# A nanobody against a DUF35 domain-containing protein

The target was a DUF35 domain-containing protein from Chloroflexota, possibly one domain of a longer chain. Its site consisted of largely hydrophobic strands bordered by loops and helices.

Target sequence: MAEYDKQLPLITASNRPFWAAAKRHELVVYKCLNCGSAYLQDSDCTTCGGPRMAWVRASGRGRVFTFCVFHQAFHPAWKGDIPYNVAYVKLDEGPLLVSNIVGCERGDISIGMPVEVVFEDITAEVTLPKFRPVK

Starting nanobody: QVQLQESGGGLVQPGGSLRLSCAASGFTSRDFMDSWVRQAPGEGREWVSSIFSESGSTYYADSVKGRFTIARDNVKNTLYLLMDSLKSDDTAVYYCARVDGFYFLSPSWGQGTQVTVSS

Predicted starting complex, target first:
Amino acid sequence: MAEYDKQLPLITASNRPFWAAAKRHELVVYKCLNCGSAYLQDSDCTTCGGPRMAWVRASGRGRVFTFCVFHQAFHPAWKGDIPYNVAYVKLDEGPLLVSNIVGCERGDISIGMPVEVVFEDITAEVTLPKFRPVK
Amino acid sequence: QVQLQESGGGLVQPGGSLRLSCAASGFTSRDFMDSWVRQAPGEGREWVSSIFSESGSTYYADSVKGRFTIARDNVKNTLYLLMDSLKSDDTAVYYCARVDGFYFLSPSWGQGTQVTVSS
Repeated sequence: MAEYDKQLPLITASNRPFWAAAKRHELVVYKCLNCGSAYLQDSDCTTCGGPRMAWVRASGRGRVFTFCVFHQAFHPAWKGDIPYNVAYVKLDEGPLLVSNIVGCERGDISIGMPVEVVFEDITAEVTLPKFRPVK
Repeated sequence: QVQLQESGGGLVQPGGSLRLSCAASGFTSRDFMDSWVRQAPGEGREWVSSIFSESGSTYYADSVKGRFTIARDNVKNTLYLLMDSLKSDDTAVYYCARVDGFYFLSPSWGQGTQVTVSS
């Protein structure tokens, strides 16, 4: 039985389909069917204003938009993970997603680095999309 | 949902000082990380500094350590970046960002404020 003591994501009615898909190890975005703008929650399109939106499967790929590496724990739950990163990942579909880069040394993370999603099952209700370098 | 608005940018001589502000309104959880991120023309986005709401811990990029100070006013729900000893390579658009915890889907961003350090 795994103990998870880090902060969990806030799941709301507007983002529930995203988290339900993540639990199935799928990444989805809420895409405007008129102009193609994509979001990570239920909304009207802010680009064209059109109401025709759908959750669609995303590629699972993106690039590191920015990141930082912490050498001190900001919260006791992270003490075992130092040094750890926080990365803003820009999905190929457009939205930014805040997560962690895994599967590489911390010195190998760079702005613009291509990444792909991997899923970490943490509770019965929550699976986190994390990202690893492509290749 | 939080809304962020930066202010306090401007033109300053090298060696000068500026204080940036980022006013937050709307709902957020108790645990969040506020950050300053900057982008110079033709360059990638550079993380500058972060502060964590629960611990109050502050973190700085090496390029600004000792010169910049991040702080929050919890009563006004306002984030600050106090910039001292400014150099020409600090010229950039400065954005504030808030992440409720580390695993929210999208960070909230401000629209940015321009800082120009010129001789």

All structures and effects described here were computed, and none was measured in the laboratory. Numbering runs sequentially along each chain and follows no antibody scheme. Each round altered the template, meaning the best design so far.

## Round 1: Y to L at position 103

Binder Y103, in CDR3, lay against target W78, N100, L128 and K130 and hydrogen-bonded to N100. Leucine improved predicted binding and entered the template. It touched target W78 and V86, while binder F104 gained a backbone hydrogen bond to target V98. The smaller side chain may have let the loop settle against that strand.

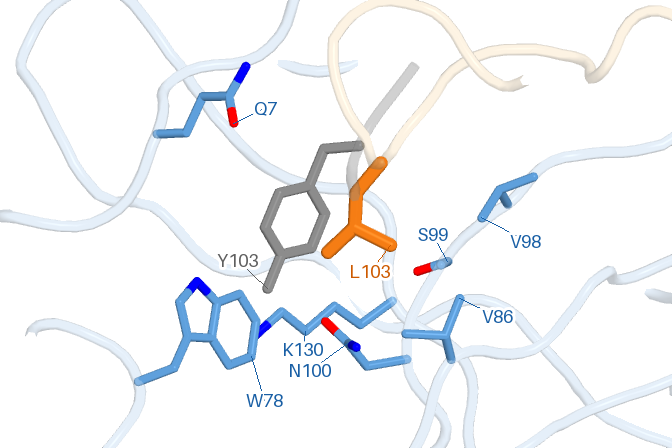
Y to L at position 103 near target W78, V86 and N100, with the old side chain gray, the new one orange and target residues blue. In every panel, a dashed line is a polar contact in that particular model; some don't hold up in repeat predictions, and the text doesn't count them.

## Round 2: F to I at position 52

In CDR2, F52 rested on target F70 and F74. With isoleucine, predicted binding was greatly reduced. No reliable pose emerged, but a branched aliphatic group was probably a poor substitute for a ring among aromatic partners.

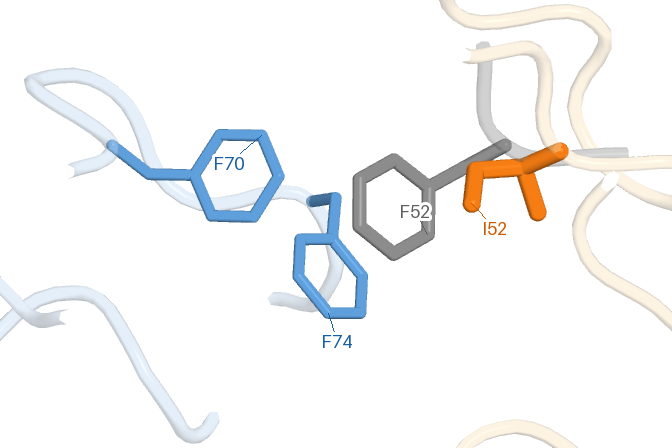
F to I at position 52, with target F70 and F74.

## Round 3: D to G at position 31, F to G at position 102

Binder D31, in CDR1, grazed target Q7, and F102, in CDR3, contacted target Q7 and F74. The glycines improved predicted binding and were carried forward. G31 made no stable contact and G102 only brushed Q7, but binder F32 now reached Q7 and F74, and framework V37 met target T66. Removing bulk may have allowed this repacking, although neither substitution was tested alone.

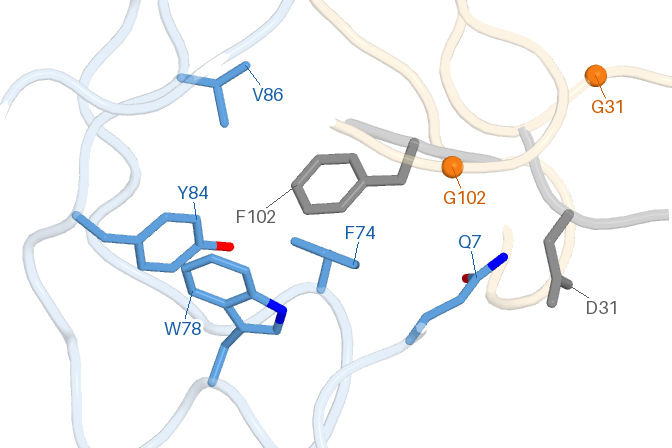
D to G at position 31 and F to G at position 102, near target Q7 and F74.

## Round 4: G to L at position 101

The backbone of G101, in CDR3, hydrogen-bonded to that of target L10. Leucine sharply reduced predicted binding. The complex could not be modelled with confidence; perhaps the loop needed glycine's small size or backbone freedom.

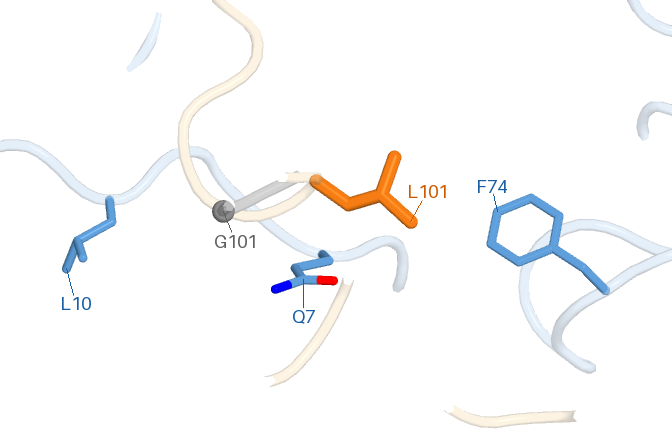
G to L at position 101, with target Q7, L10 and F74.

## Round 5: F to D at position 32, L to F at position 103, S to T at position 106

Binder F32 touched target Q7 and F74, and binder L103 touched target W78 and V86. In CDR3, S106 met target L40 and hydrogen-bonded to the target's L96 backbone. Predicted binding was essentially unchanged, and the template stood. D32 lost steady contact, F103 added target F74 and V98, and T106 kept only the hydrogen bond. Gains and losses may have cancelled.

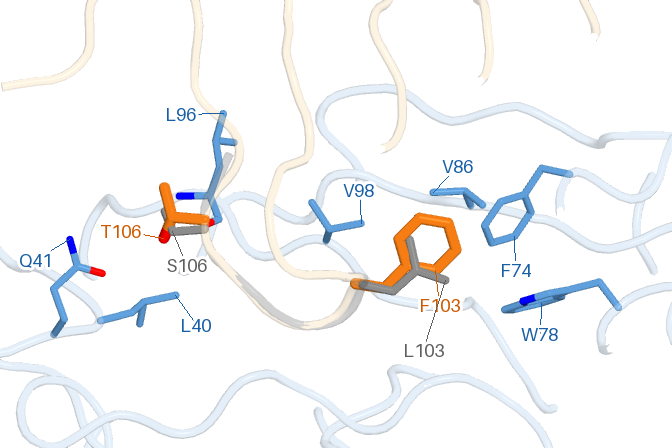
L to F at position 103 and S to T at position 106, near target L40, W78 and L96.

## Round 6: Y to S at position 59

Y59, in CDR2, lay against target F70 and Q72 and hydrogen-bonded to the target's A73 backbone. Serine reduced predicted binding severely. It retained F70 and bonded to the backbone of target V69, but lost Q72, while binder F32 and V37 lost their packing. The new bond apparently could not replace a large side chain.

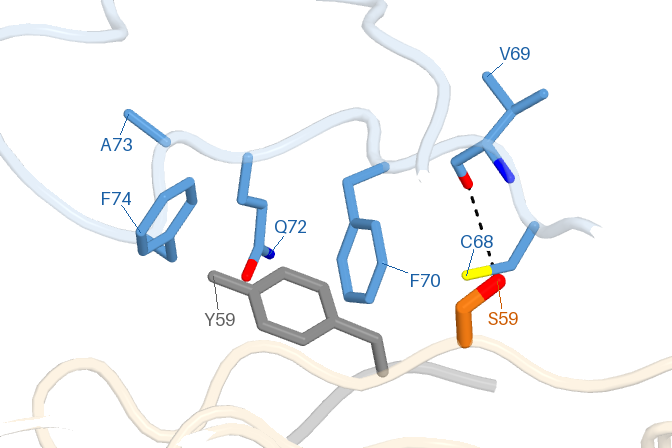
Y to S at position 59, with target V69, F70 and Q72.

## Round 7: V to Y at position 99

V99, in CDR3, sat against target Y88. Predicted binding was greatly reduced by tyrosine. No dependable pose was found, possibly because the ring was too large for the space.

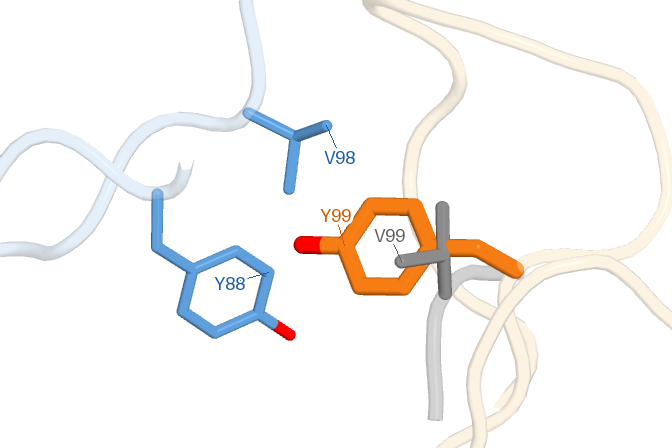
V to Y at position 99, beside target Y88 and V98.

## Round 8: Y to G at position 59

Glycine removed the binder side chain that engaged target F70, Q72 and A73. A large reduction in predicted binding followed. G59 scarcely reached F70, and binder F32 and V37 again lost their contacts, suggesting that bulk here helped seat other parts of the nanobody.

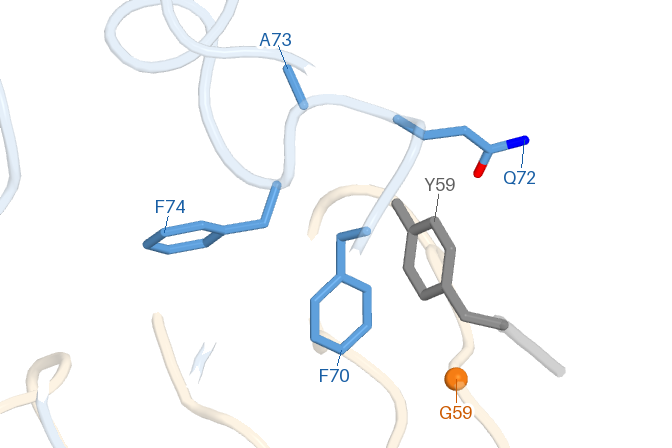
Y to G at position 59, with target F70, Q72 and A73.

## Round 9: F to D at position 32, F to R at position 52, L to I at position 105

Binder F32 and F52 shared target F74 and touched target Q7 and F70, respectively. L105, in CDR3, met target P9 and paired its backbone with target V98. Together the substitutions strongly reduced predicted binding. D32 made no lasting contact, R52 kept only F74, and I105 kept only the backbone bond. Lost hydrophobic packing was a plausible cause, though no single change could be blamed.

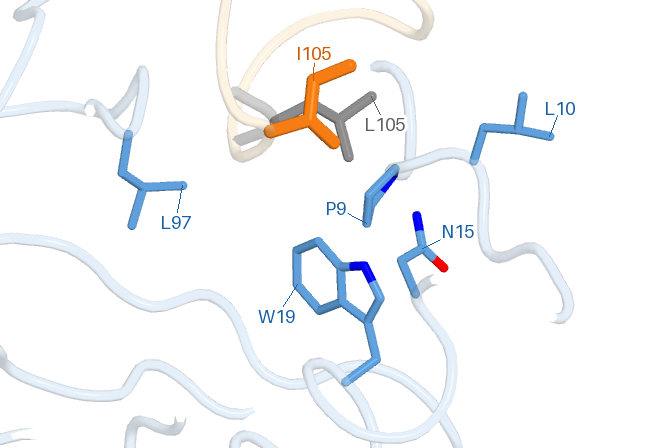
L to I at position 105, near target P9, L10 and L97.

## Round 10: Y to M at position 59, L to G at position 105

Binder Y59 engaged target F70, Q72 and A73, while binder L105 engaged target P9 and V98. This pair reduced predicted binding and was set aside. M59 touched only F70, and G105 preserved the V98 backbone bond without reaching P9. Thinner packing at either position may have been responsible.

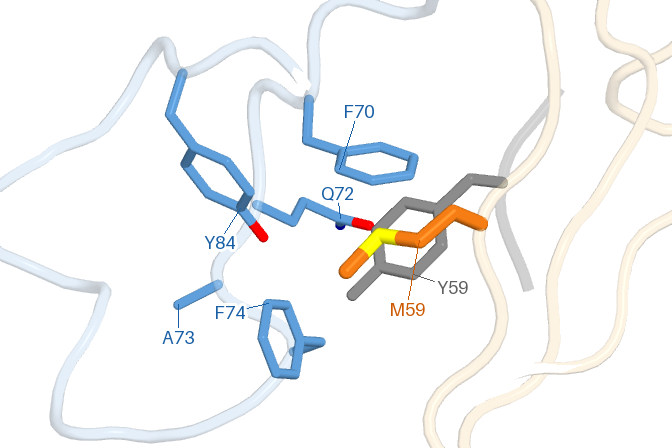
Y to M at position 59, with target F70, Q72 and A73.

## Round 11: L to I at position 103, P to V at position 107

Within CDR3, L103 contacted target W78 and V86, and P107 nestled against target Y88, L96 and V98. The substitutions left predicted binding much reduced, with no trustworthy pose. Branching near the backbone or the loss of proline's rigidity could have disturbed the loop.

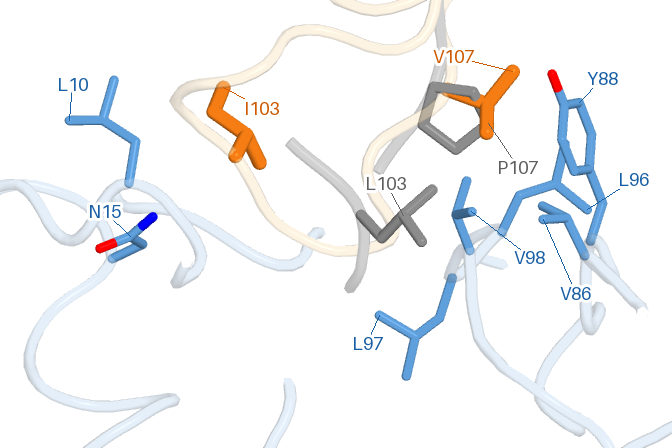
L to I at position 103 and P to V at position 107, laid onto the template's pose near target V86, Y88 and L96.

## Round 12: G to D at position 31, Y to M at position 59, L to G at position 105

Binder G31 had no steady partner, Y59 met target F70, Q72 and A73, and binder L105 met target P9 and V98. Predicted binding improved, and all three substitutions joined the template. M59 reached both F70 and Q72, and G105 kept the V98 backbone bond. Binder D100 gained target L10 and binder L103 gained target F74, while binder F32 and S50 lost their packing.

Only the restored D31 distinguished this variant from that of round 10, so aspartate made the difference in this background. It merely grazed target Q7, which did not explain the gain; an indirect effect on loop placement was possible.

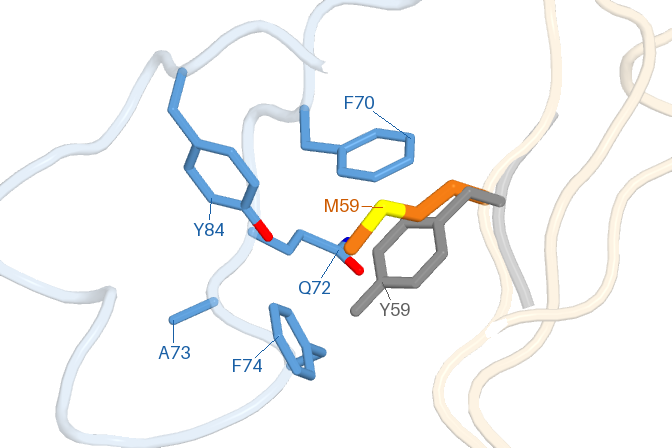
Y to M at position 59, with target F70, Q72 and F74.

## Round 13: F to V at position 52

Binder F52 still bridged target F70 and F74. Valine greatly reduced predicted binding. It held only F74, and binder W47, S55 and M59 also lost contacts. As with isoleucine, the likely shortcoming was the absence of a broad ring.

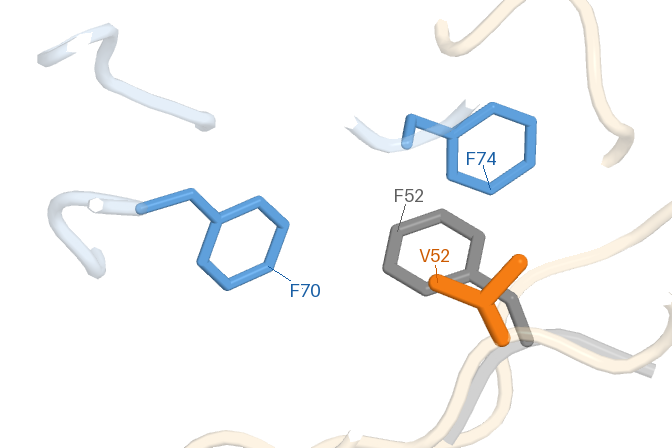
F to V at position 52, beside target F70 and F74.

## Round 14: D to F at position 100, S to G at position 106

In CDR3, D100 leaned on target L10, and S106 on target L40. Predicted binding was heavily reduced by the pair. Without a reliable pose, the cause remained unclear.

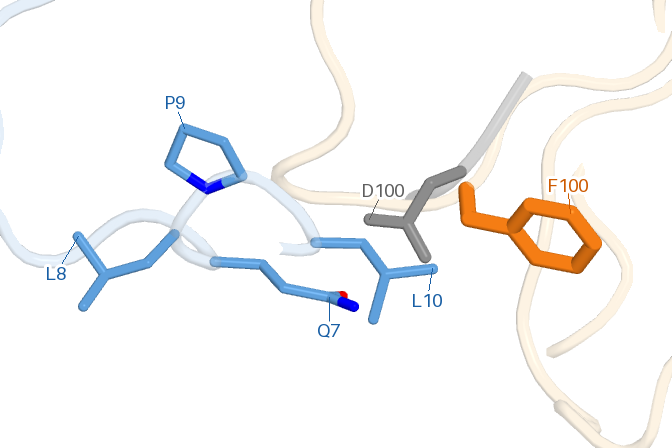
D to F at position 100, laid onto the template's pose near target Q7 and L10.

## Round 15: S to L at position 57

S57, in CDR2, touched target F74. Leucine left predicted binding about the same and was not kept. It added contact with target Q72, and binder S50 regained target F70, but binder S55 lost its hydrogen bond to the F74 backbone, perhaps an even trade.

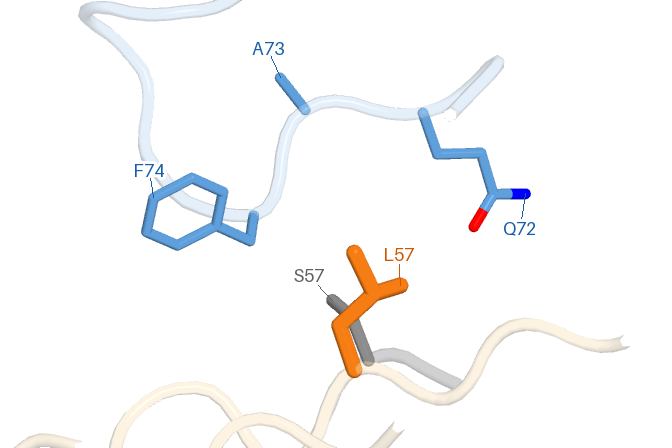
S to L at position 57, with target Q72, A73 and F74.

## Round 16: M to N at position 59

Binder M59 spanned target F70 and Q72. With asparagine, predicted binding was sharply reduced. N59 retained only F70, and binder W47 and D100 lost contacts, although binder L103 and F104 gained some. Like serine and glycine, asparagine probably offered too little reach and nonpolar surface.

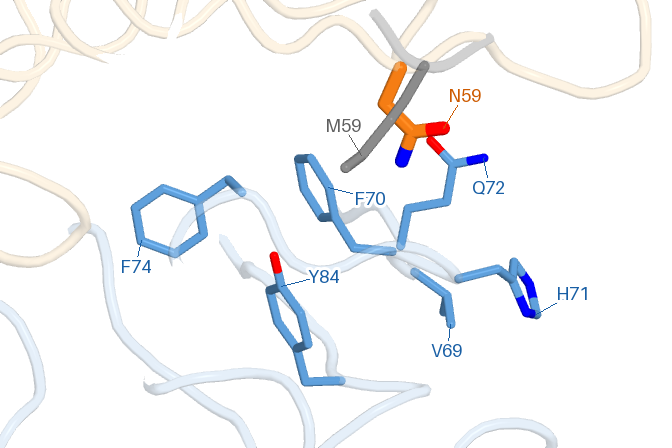
M to N at position 59, near target F70 and Q72.

## The final design

The best design came from round 12, and its predicted binding was greatly improved over the start. It carried Y to M at position 59, F to G at position 102, Y to L at position 103 and L to G at position 105, and its interface was modelled with confidence.

Final nanobody: QVQLQESGGGLVQPGGSLRLSCAASGFTSRDFMDSWVRQAPGEGREWVSSIFSESGSTMYADSVKGRFTIARDNVKNTLYLLMDSLKSDDTAVYYCARVDGGLFGSPSWGQGTQVTVSS

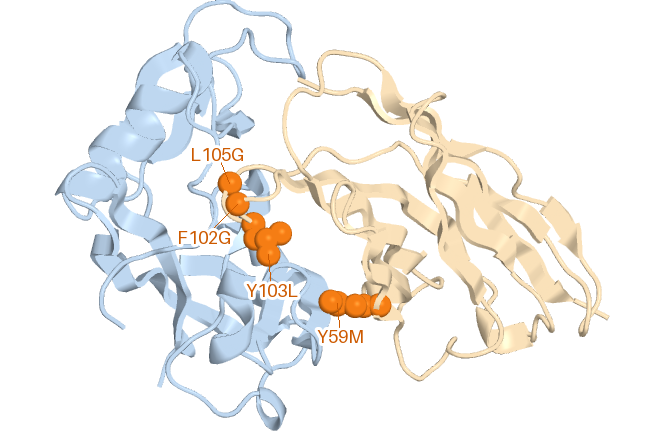
The final complex, with the target pale blue, the binder pale orange and side chains that differ from the start as orange spheres.

## What the target wants from a binder

Against target F70, Q72 and F74, the predictions favored phenylalanine at binder position 52 and a long, largely nonpolar side chain at 59, either tyrosine or, alongside D31 and G105, methionine.

In CDR3 they favored compact residues: valine at 99, glycine at 101 and, in combination with other changes, glycine at 102 and 105, the latter bonding to target V98 through its backbone. Position 103 suited a hydrophobic group such as leucine against target W78. Binder P107 and W109 covered target Y88 and L96, while framework R45 and W47 met the target strand from F65 to F70, although the framework was never varied.

The predictions argued against small branched residues at 52, short ones at 59 and bulk at 99 or 101. They also disfavored isoleucine at 103 paired with valine at 107, and phenylalanine at 100 paired with glycine at 106.